User: The target is human ribonuclease P protein subunit p20: MAENREPRGAVEAELDPVEYTLRKRLPSRLPRRPNDIYVNMKTDFKAQLARCQKLLDGGARGQNACSEIYIHGLGLAINRAINIALQLQAGSFGSLQVAANTSTVELVDELEPETDTREPLTRIRNNSAIHIRVFRVTPK

The starting binder is this nanobody: QLQLVESGGGLVQAGGSLRLSCTASGSYESMGWFRQGPGKEREFVAYIVSISGKTYYADSVKGRFTISRDNAKNTLYLQMNSLKSEDTAVYYCAAASKDSLNSIVWGKGTRVTVSS

Structure prediction before any mutation:
């Protein structure tokens, strides 16, 4: 059992910002395989698209090509994840297919107290996510 | 206005070779070749991805056909070797448009006839 990761604050409705400092949120256990691509809004769109394409194609002679990749978008990145997948499919002349699933991802914020007299708080919030499998098929 | 212009079709004896060309008026993410034989549905032949240079072939032409691209001339090629009567078809150049509509641009086709 995780010792201090289950504080009473999971259902707490309010925070006192004088007493706490927000520590960076901890994402839930998301896939981290080499063929998992997490889309973000800070990286250039064409650069993320090119990275996905190169994973599917492999090196110059096809070495290390992935037969499938998973494109993940959380929150604001969902629309970008969809657009990347659809552009890969369109440029493949029927040789790539897409399958999308959605989920709710729990994001965990750790709130550190300003004094040693208080316990740390954990706040759980939800975010929407899309997970798009892009995979090779034989073109017709 | 995007256009694809094929050339290089003709009559060739079985076992012979022919090279098709397709000149594009713009840039595309991918380009490829399809063909339609008499009484048949249009079928995939080969394509090449612009950014990676990776090529893909239909099983029926693998080892006999080679797709390539000359970026300086904005021209796609299909080298067809060891031609068979089954390769008789109208060959169409295709390009995946760079616009956000994910559209495919088609050429008007060039006829290839393989005589026995």
């Amino acid at each position: 059992m995780a010792e201090n990761r289950e504080p009473r604050g999971a259902v707490e409705a309010e925070l006192d910002p004088v007493e706490y400092t927000l520590r960076k949120r901890l994402p839930s256990r998301l896939p981290r395989r080499p063929n998992d691509i997490y889309v973000n809004m800070k990286t250039d769109f064409k650069a993320q698209l090119a990275r996905c394409q190169k994973l599917l194609d492999g090196g110059a002679r096809g070495q290390n090509a992935c037969s499938e990749i998973y494109i993940h978008g959380l929150g604001l990145a969902i629309n970008r994840a969809i657009n990347i997948a659809l552009q890969l499919q369109a440029g493949s002349f029927g040789s790539l297919q897409v399958a999308a699933n959605t989920s709710t991802v729990e994001l965990v914020d750790e709130l550190e107290p300003e004094t040693d007299t208080r316990e740390p708080l954990t706040r759980i919030r939800n975010n929407s996510a899309i997970h798009i499998r892009v995979f090779r098929v034989t073109p017709k | 206005q995007l256009q694809l212009v094929e050339s290089g079709g003709g009559l060739v004896q079985a076992g012979g070779s022919l090279r098709l060309s397709c000149t594009a008026s713009g840039s595309y993410e991918s380009m490829g070749w399809f063909r339609q034989g008499p009484g048949k549905e249009r079928e995939f032949v080969a394509y090449i991805v612009s950014i990676s240079g990776k090529t893909y072939y239909a099983d029926s032409v693998k080892g006999r056909f080679t797709i390539s691209r000359d970026n300086a001339k904005n021209t796609l090629y299909l080298q067809m070797n060891s031609l068979k009567s089954e390769d008789t078809a109208v060959y169409y150049c295709a390009a995946a448009s760079k616009d956000s509509l994910n559209s495919i641009v088609w050429g008007k086709g060039t006829r290839v006839t393989v005589s026995s």

How does it sit on the target?

Reply: All structures and binding effects described here come from a prediction model, not from laboratory measurement. Residues are numbered sequentially along each chain, without an antibody scheme.

The binder's S30, F34, Y47, A94 and I104 gather around F93, in a target loop. Binder V49 and I51 lie against the target helix carrying A50 and Q53. Hydrogen bonds link binder S52 and Y56 to target D57, and binder Y47 and Y56 to target R136.

User: The first round mutates the binder from I to V at position 51 and N to G at position 102. What happens?

Reply: I51 rests on target A50 and Q53, while N102 grazes target L86 and A90. Predicted binding is essentially unchanged, so the starting design remains the current lead. The shorter V51 keeps Q53 but loses A50, and G102 only brushes A90.

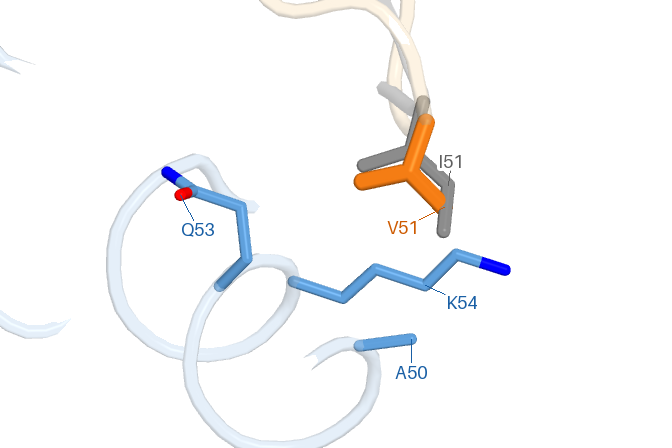
I to V at position 51, with the old side chain gray, the new one orange, and target A50, Q53 and K54 blue. Throughout, dashed lines are the polar contacts of just the one model drawn; a bond that most other predictions lack is treated as absent in the text.

User: What about E to I at position 29 with L to I at position 101?

Reply: E29 skims target L49 and Q87, and L101 has no consistent partner. Predicted binding is slightly improved, making this the current lead. I29 now meets target G91 and I101 meets target L86. Added nonpolar contact may explain the gain, though this round cannot separate the mutations.

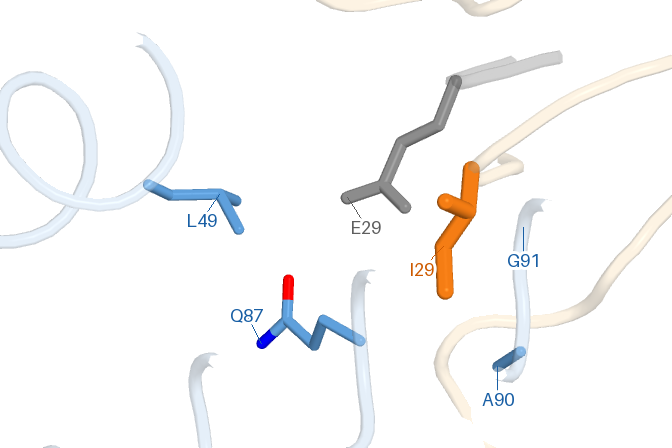
E to I at position 29, with target L49, Q87, A90 and G91.

User: And G to F at position 32 with Y to N at position 47?

Reply: G32 lies at the edge of target F93. Y47 presses on target S92 and F93 and hydrogen-bonds to S95. The predicted effect is strongly negative, and the binder cannot be placed reliably. Crowding near F93, losing the tyrosine ring, or both could be responsible.

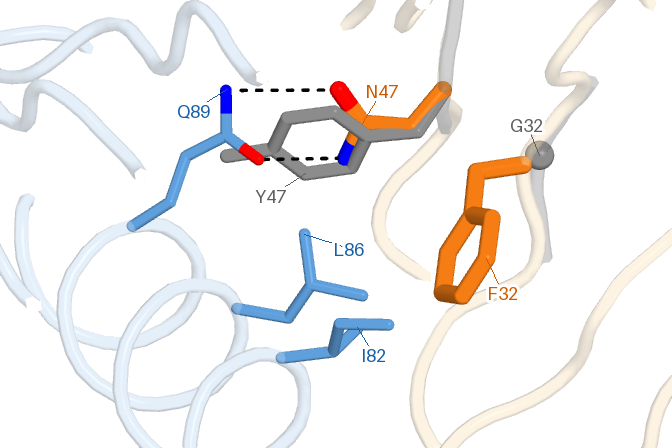
Y to N at position 47 and G to F at position 32, with the old binder overlaid on the new pose near target I82, L86 and Q89.

User: How do S to K at position 52 and I to F at position 104 fare?

Reply: S52 hydrogen-bonds to target D57, and I104 leans on target F93. This design is expected to be a much weaker binder, and no dependable pose emerges. Lysine could in principle pair with aspartate, but either larger side chain may fail to fit.

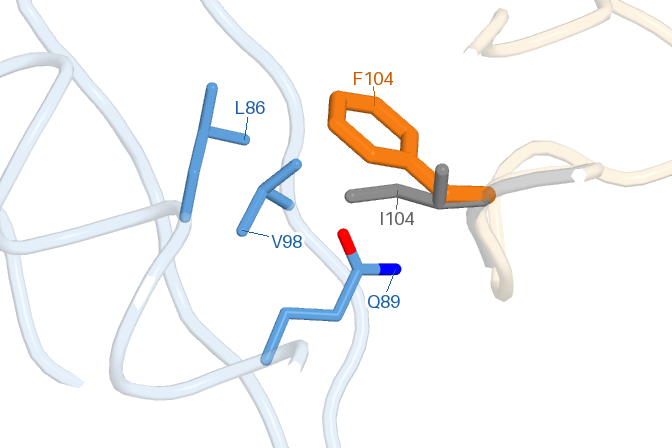
I to F at position 104, with the old binder overlaid on the new pose near target L86, Q89 and V98.

User: What follows from M to V at position 31 and I to Y at position 51?

Reply: M31 grazes target F93, while I51 sits against target L49 and A50. Predicted binding is sharply reduced. With the placement uncertain, it is only a guess that tyrosine is too bulky beside the helix.

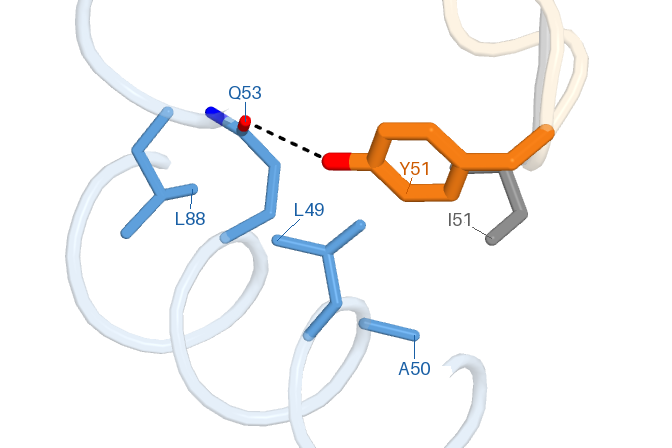
I to Y at position 51, with the old binder overlaid on the new pose near target L49, A50, Q53 and L88.

User: How about G to W at position 32 and V to H at position 49?

Reply: G32 has marginal contact with target F93, and V49 rests on target Q53. The pair is expected to hurt badly, leaving no trustworthy pose. Both rounds with an aromatic at position 32 fare poorly, which suggests little room there, although each includes another mutation.

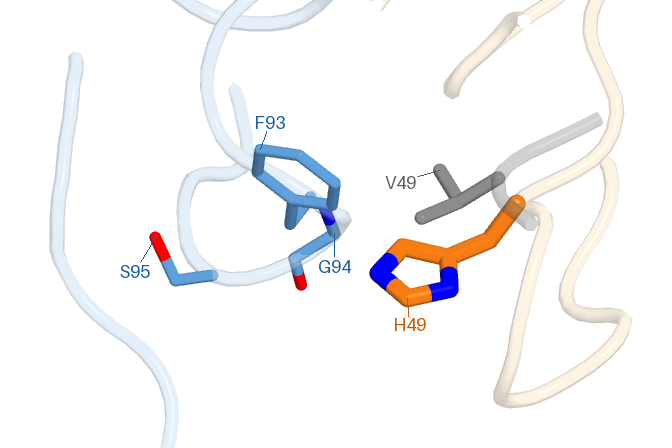
V to H at position 49, with the old binder overlaid on the new pose near target F93, G94 and S95.

User: What do K to L at position 98 and N to G at position 102 do?

Reply: K98 makes no lasting contact, and N102 just reaches target A90. Predicted binding is improved, and both mutations join the current lead. L98 forms a backbone hydrogen bond with target Q87, and G102 brushes Q87 and A90. Binder I29 shifts from target G91 to L49, while binder I101 gains target N83. The binder loop may settle better against the helix, but neither mutation can be credited alone.

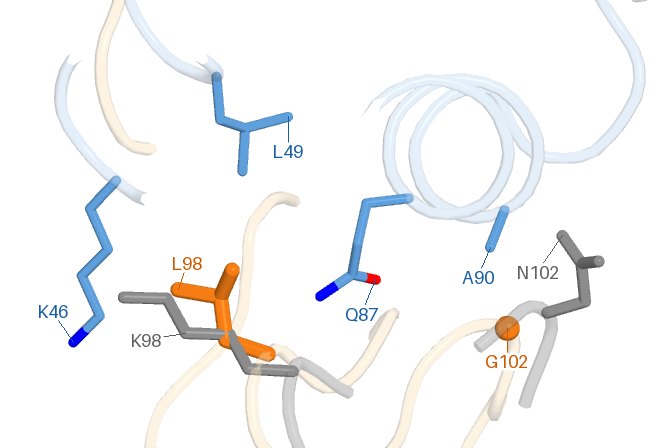
K to L at position 98 and N to G at position 102, with the old binder overlaid on the new pose near target K46, L49, Q87 and A90.

User: And A to V at position 94 with A to K at position 95?

Reply: A94 sits against target F93, which A95 hardly reaches. The predicted effect is about neutral, so neither is kept. V94 and K95 meet F93 much as the alanines do, suggesting that the extra size adds little.

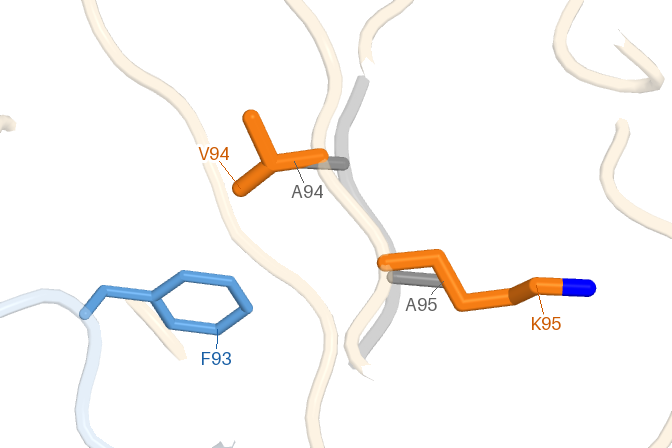
A to V at position 94 and A to K at position 95, with target F93.

User: What about S to R at position 100 alone?

Reply: S100 has no regular target partner. Predicted binding stays about level, and the current lead stands. R100 only skims target Q87, so it probably remains largely in solvent.

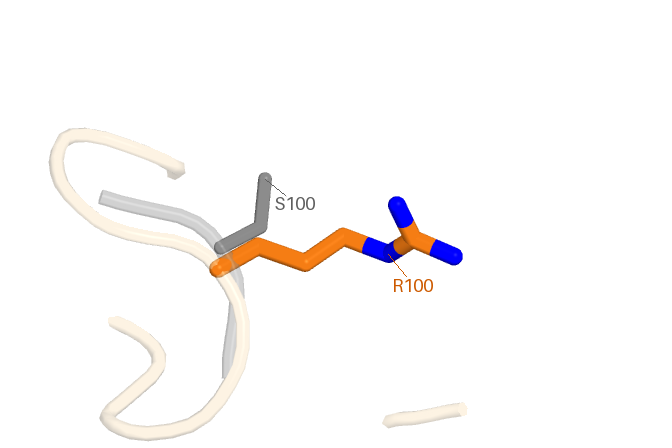
S to R at position 100, with no target residue near enough to draw.

User: How do M to H at position 31 and L to H at position 98 compare?

Reply: M31 lightly touches target F93, and L98 has its backbone hydrogen bond to target Q87. Predicted binding is practically unchanged, and the pair is dropped. The histidines preserve both contacts, consistent with a backbone bond that does not require leucine.

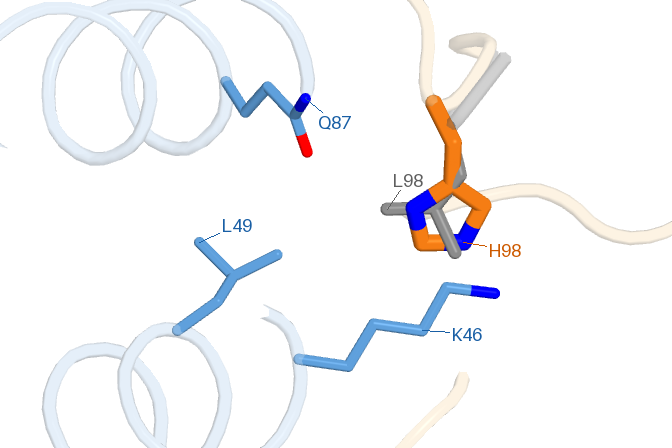
L to H at position 98, with target K46, L49 and Q87.

User: What happens with A to M at position 95 and A to F at position 96?

Reply: A95 grazes target F93, and A96 lies against target A90. Predicted binding is greatly reduced. F96 spreads over target Q87, A90 and G91, but binder I101 loses target N83 and L86, and binder I29 loses target L49. The ring may wedge its neighbours away from the target.

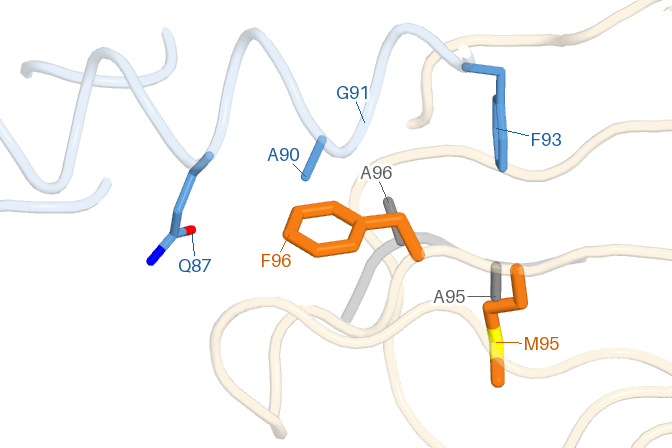
A to F at position 96 and A to M at position 95, with target Q87, A90, G91 and F93.

User: And I to Q at position 51 with A to Q at position 96?

Reply: I51 contacts target A50 and Q53, and A96 contacts target A90. A far weaker binder is expected. Q96 hydrogen-bonds to the target's Q87 backbone and meets G91, but Q51 scarcely reaches A50, and binder V49 loses Q53. The new bond apparently cannot offset the lost nonpolar packing.

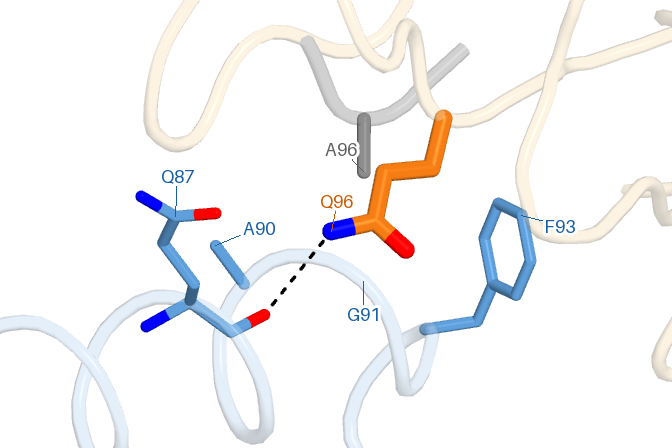
A to Q at position 96, with target Q87, A90, G91 and F93.

User: What does I to M at position 104 do?

Reply: I104 nestles against target A90 and F93. The mutation is expected to hurt. M104 keeps F93 but loses A90, so compact, branched isoleucine seems to fill this space better than flexible methionine.

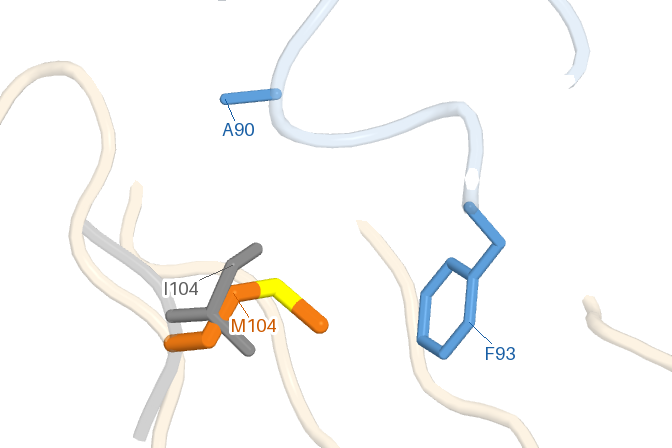
I to M at position 104, with target A90 and F93.

User: How about S to A at position 30?

Reply: S30 touches target G91 and F93 and hydrogen-bonds to the G91 backbone. Predicted binding is roughly unchanged, so serine stays. A30 retains the packing without the bond, which implies the hydroxyl contributes little.

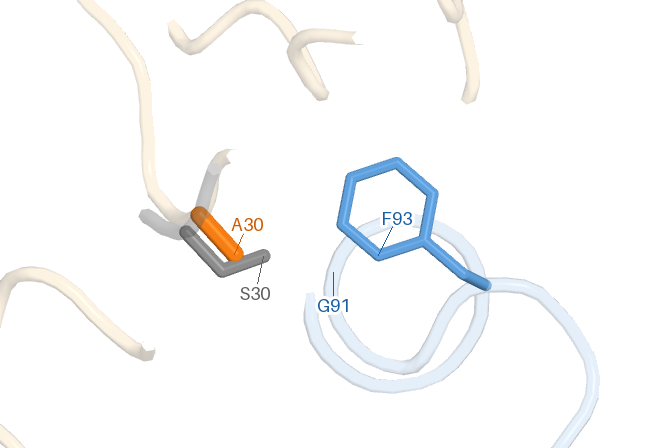
S to A at position 30, with target G91 and F93.

User: And I to L at position 101?

Reply: I101 lies across target N83, L86 and Q87. The predicted effect of restoring leucine is negative. L101 holds only L86, suggesting that branching closer to the backbone suits this helix surface. This single mutation supports isoleucine's own contribution to the current lead.

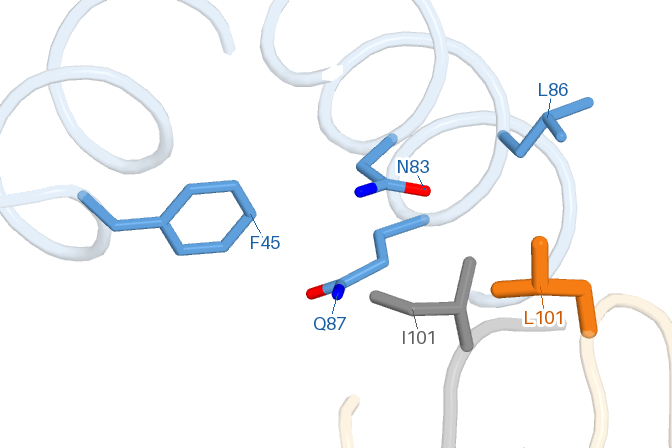
I to L at position 101, with target F45, N83, L86 and Q87.

User: What comes of S to T at position 52?

Reply: S52 touches target D57 and hydrogen-bonds to it. The mutation is expected to help slightly, and it enters the current lead. T52 keeps those interactions and also reaches target Q53 and K54, probably because threonine adds a methyl group while retaining the hydroxyl.

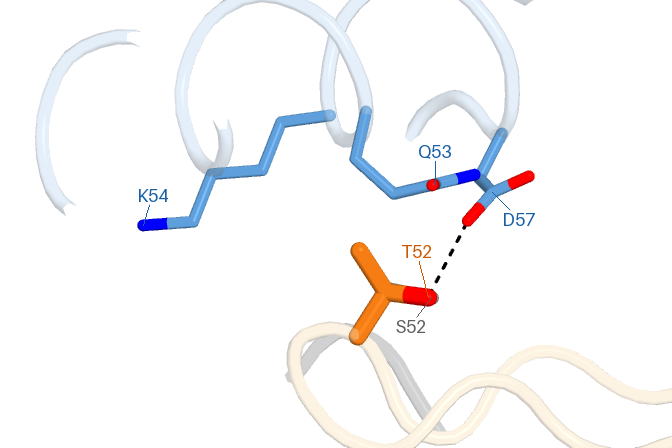
S to T at position 52, with target Q53, K54 and D57.

User: What about V to T at position 49 with G to P at position 102?

Reply: V49 rests on target Q53, and G102 skims target A90. Predicted binding is about the same, so neither is adopted. T49 adds a hydrogen bond to target D57, and P102 meets target L86 and Q87. Losses elsewhere, including binder I101's contact with target N83, may cancel those gains.

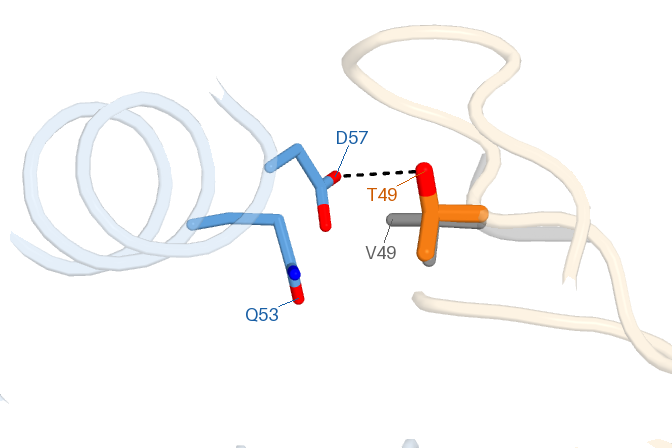
V to T at position 49, with target Q53 and D57.

User: Which design is best overall?

Reply: The predictions favor this sequence: QLQLVESGGGLVQAGGSLRLSCTASGSYISMGWFRQGPGKEREFVAYIVSITGKTYYADSVKGRFTISRDNAKNTLYLQMNSLKSEDTAVYYCAAASLDSIGSIVWGKGTRVTVSS

It carries E to I at position 29, S to T at position 52, K to L at position 98, L to I at position 101 and N to G at position 102. It is expected to be a much stronger binder than the start, and its interface is modelled with confidence.

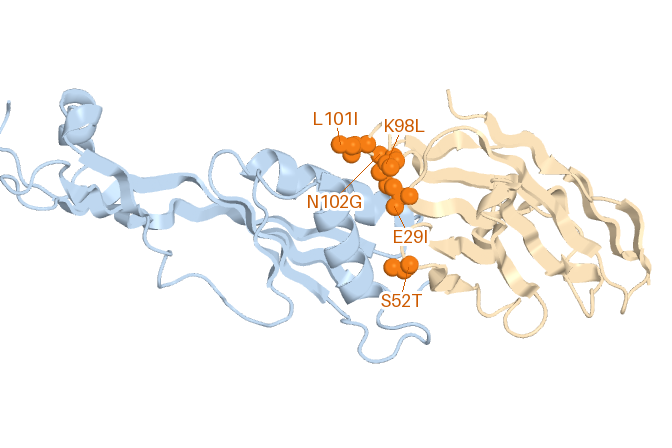
The final complex, with the target pale blue, the binder pale orange and the mutated side chains as orange spheres.

User: So what does this target want from a binder?

Reply: The predictions favor a snug, largely nonpolar pocket around target F93, built from the binder's aromatic F34 and Y47, small residues at positions 30 and 94, and branched I104. Beside it, they favor hydroxyl-bearing side chains: binder T52 and Y56 bond to target D57, and binder Y47 and Y56 to target R136.

Along the target helices, they favor a branched aliphatic residue at binder position 51, isoleucine at 101 against target N83, L86 and Q87, and a loop that allows a backbone bond from position 98 to Q87.

They argue against bulk at binder positions 32 and 96, tyrosine or glutamine at 51, asparagine at 47, histidine at 49, lysine at 52 and phenylalanine at 104, though all that evidence comes from paired mutations. Methionine at 104 and leucine at 101 each reduce predicted binding alone, so shape appears to matter even among nonpolar side chains of similar size.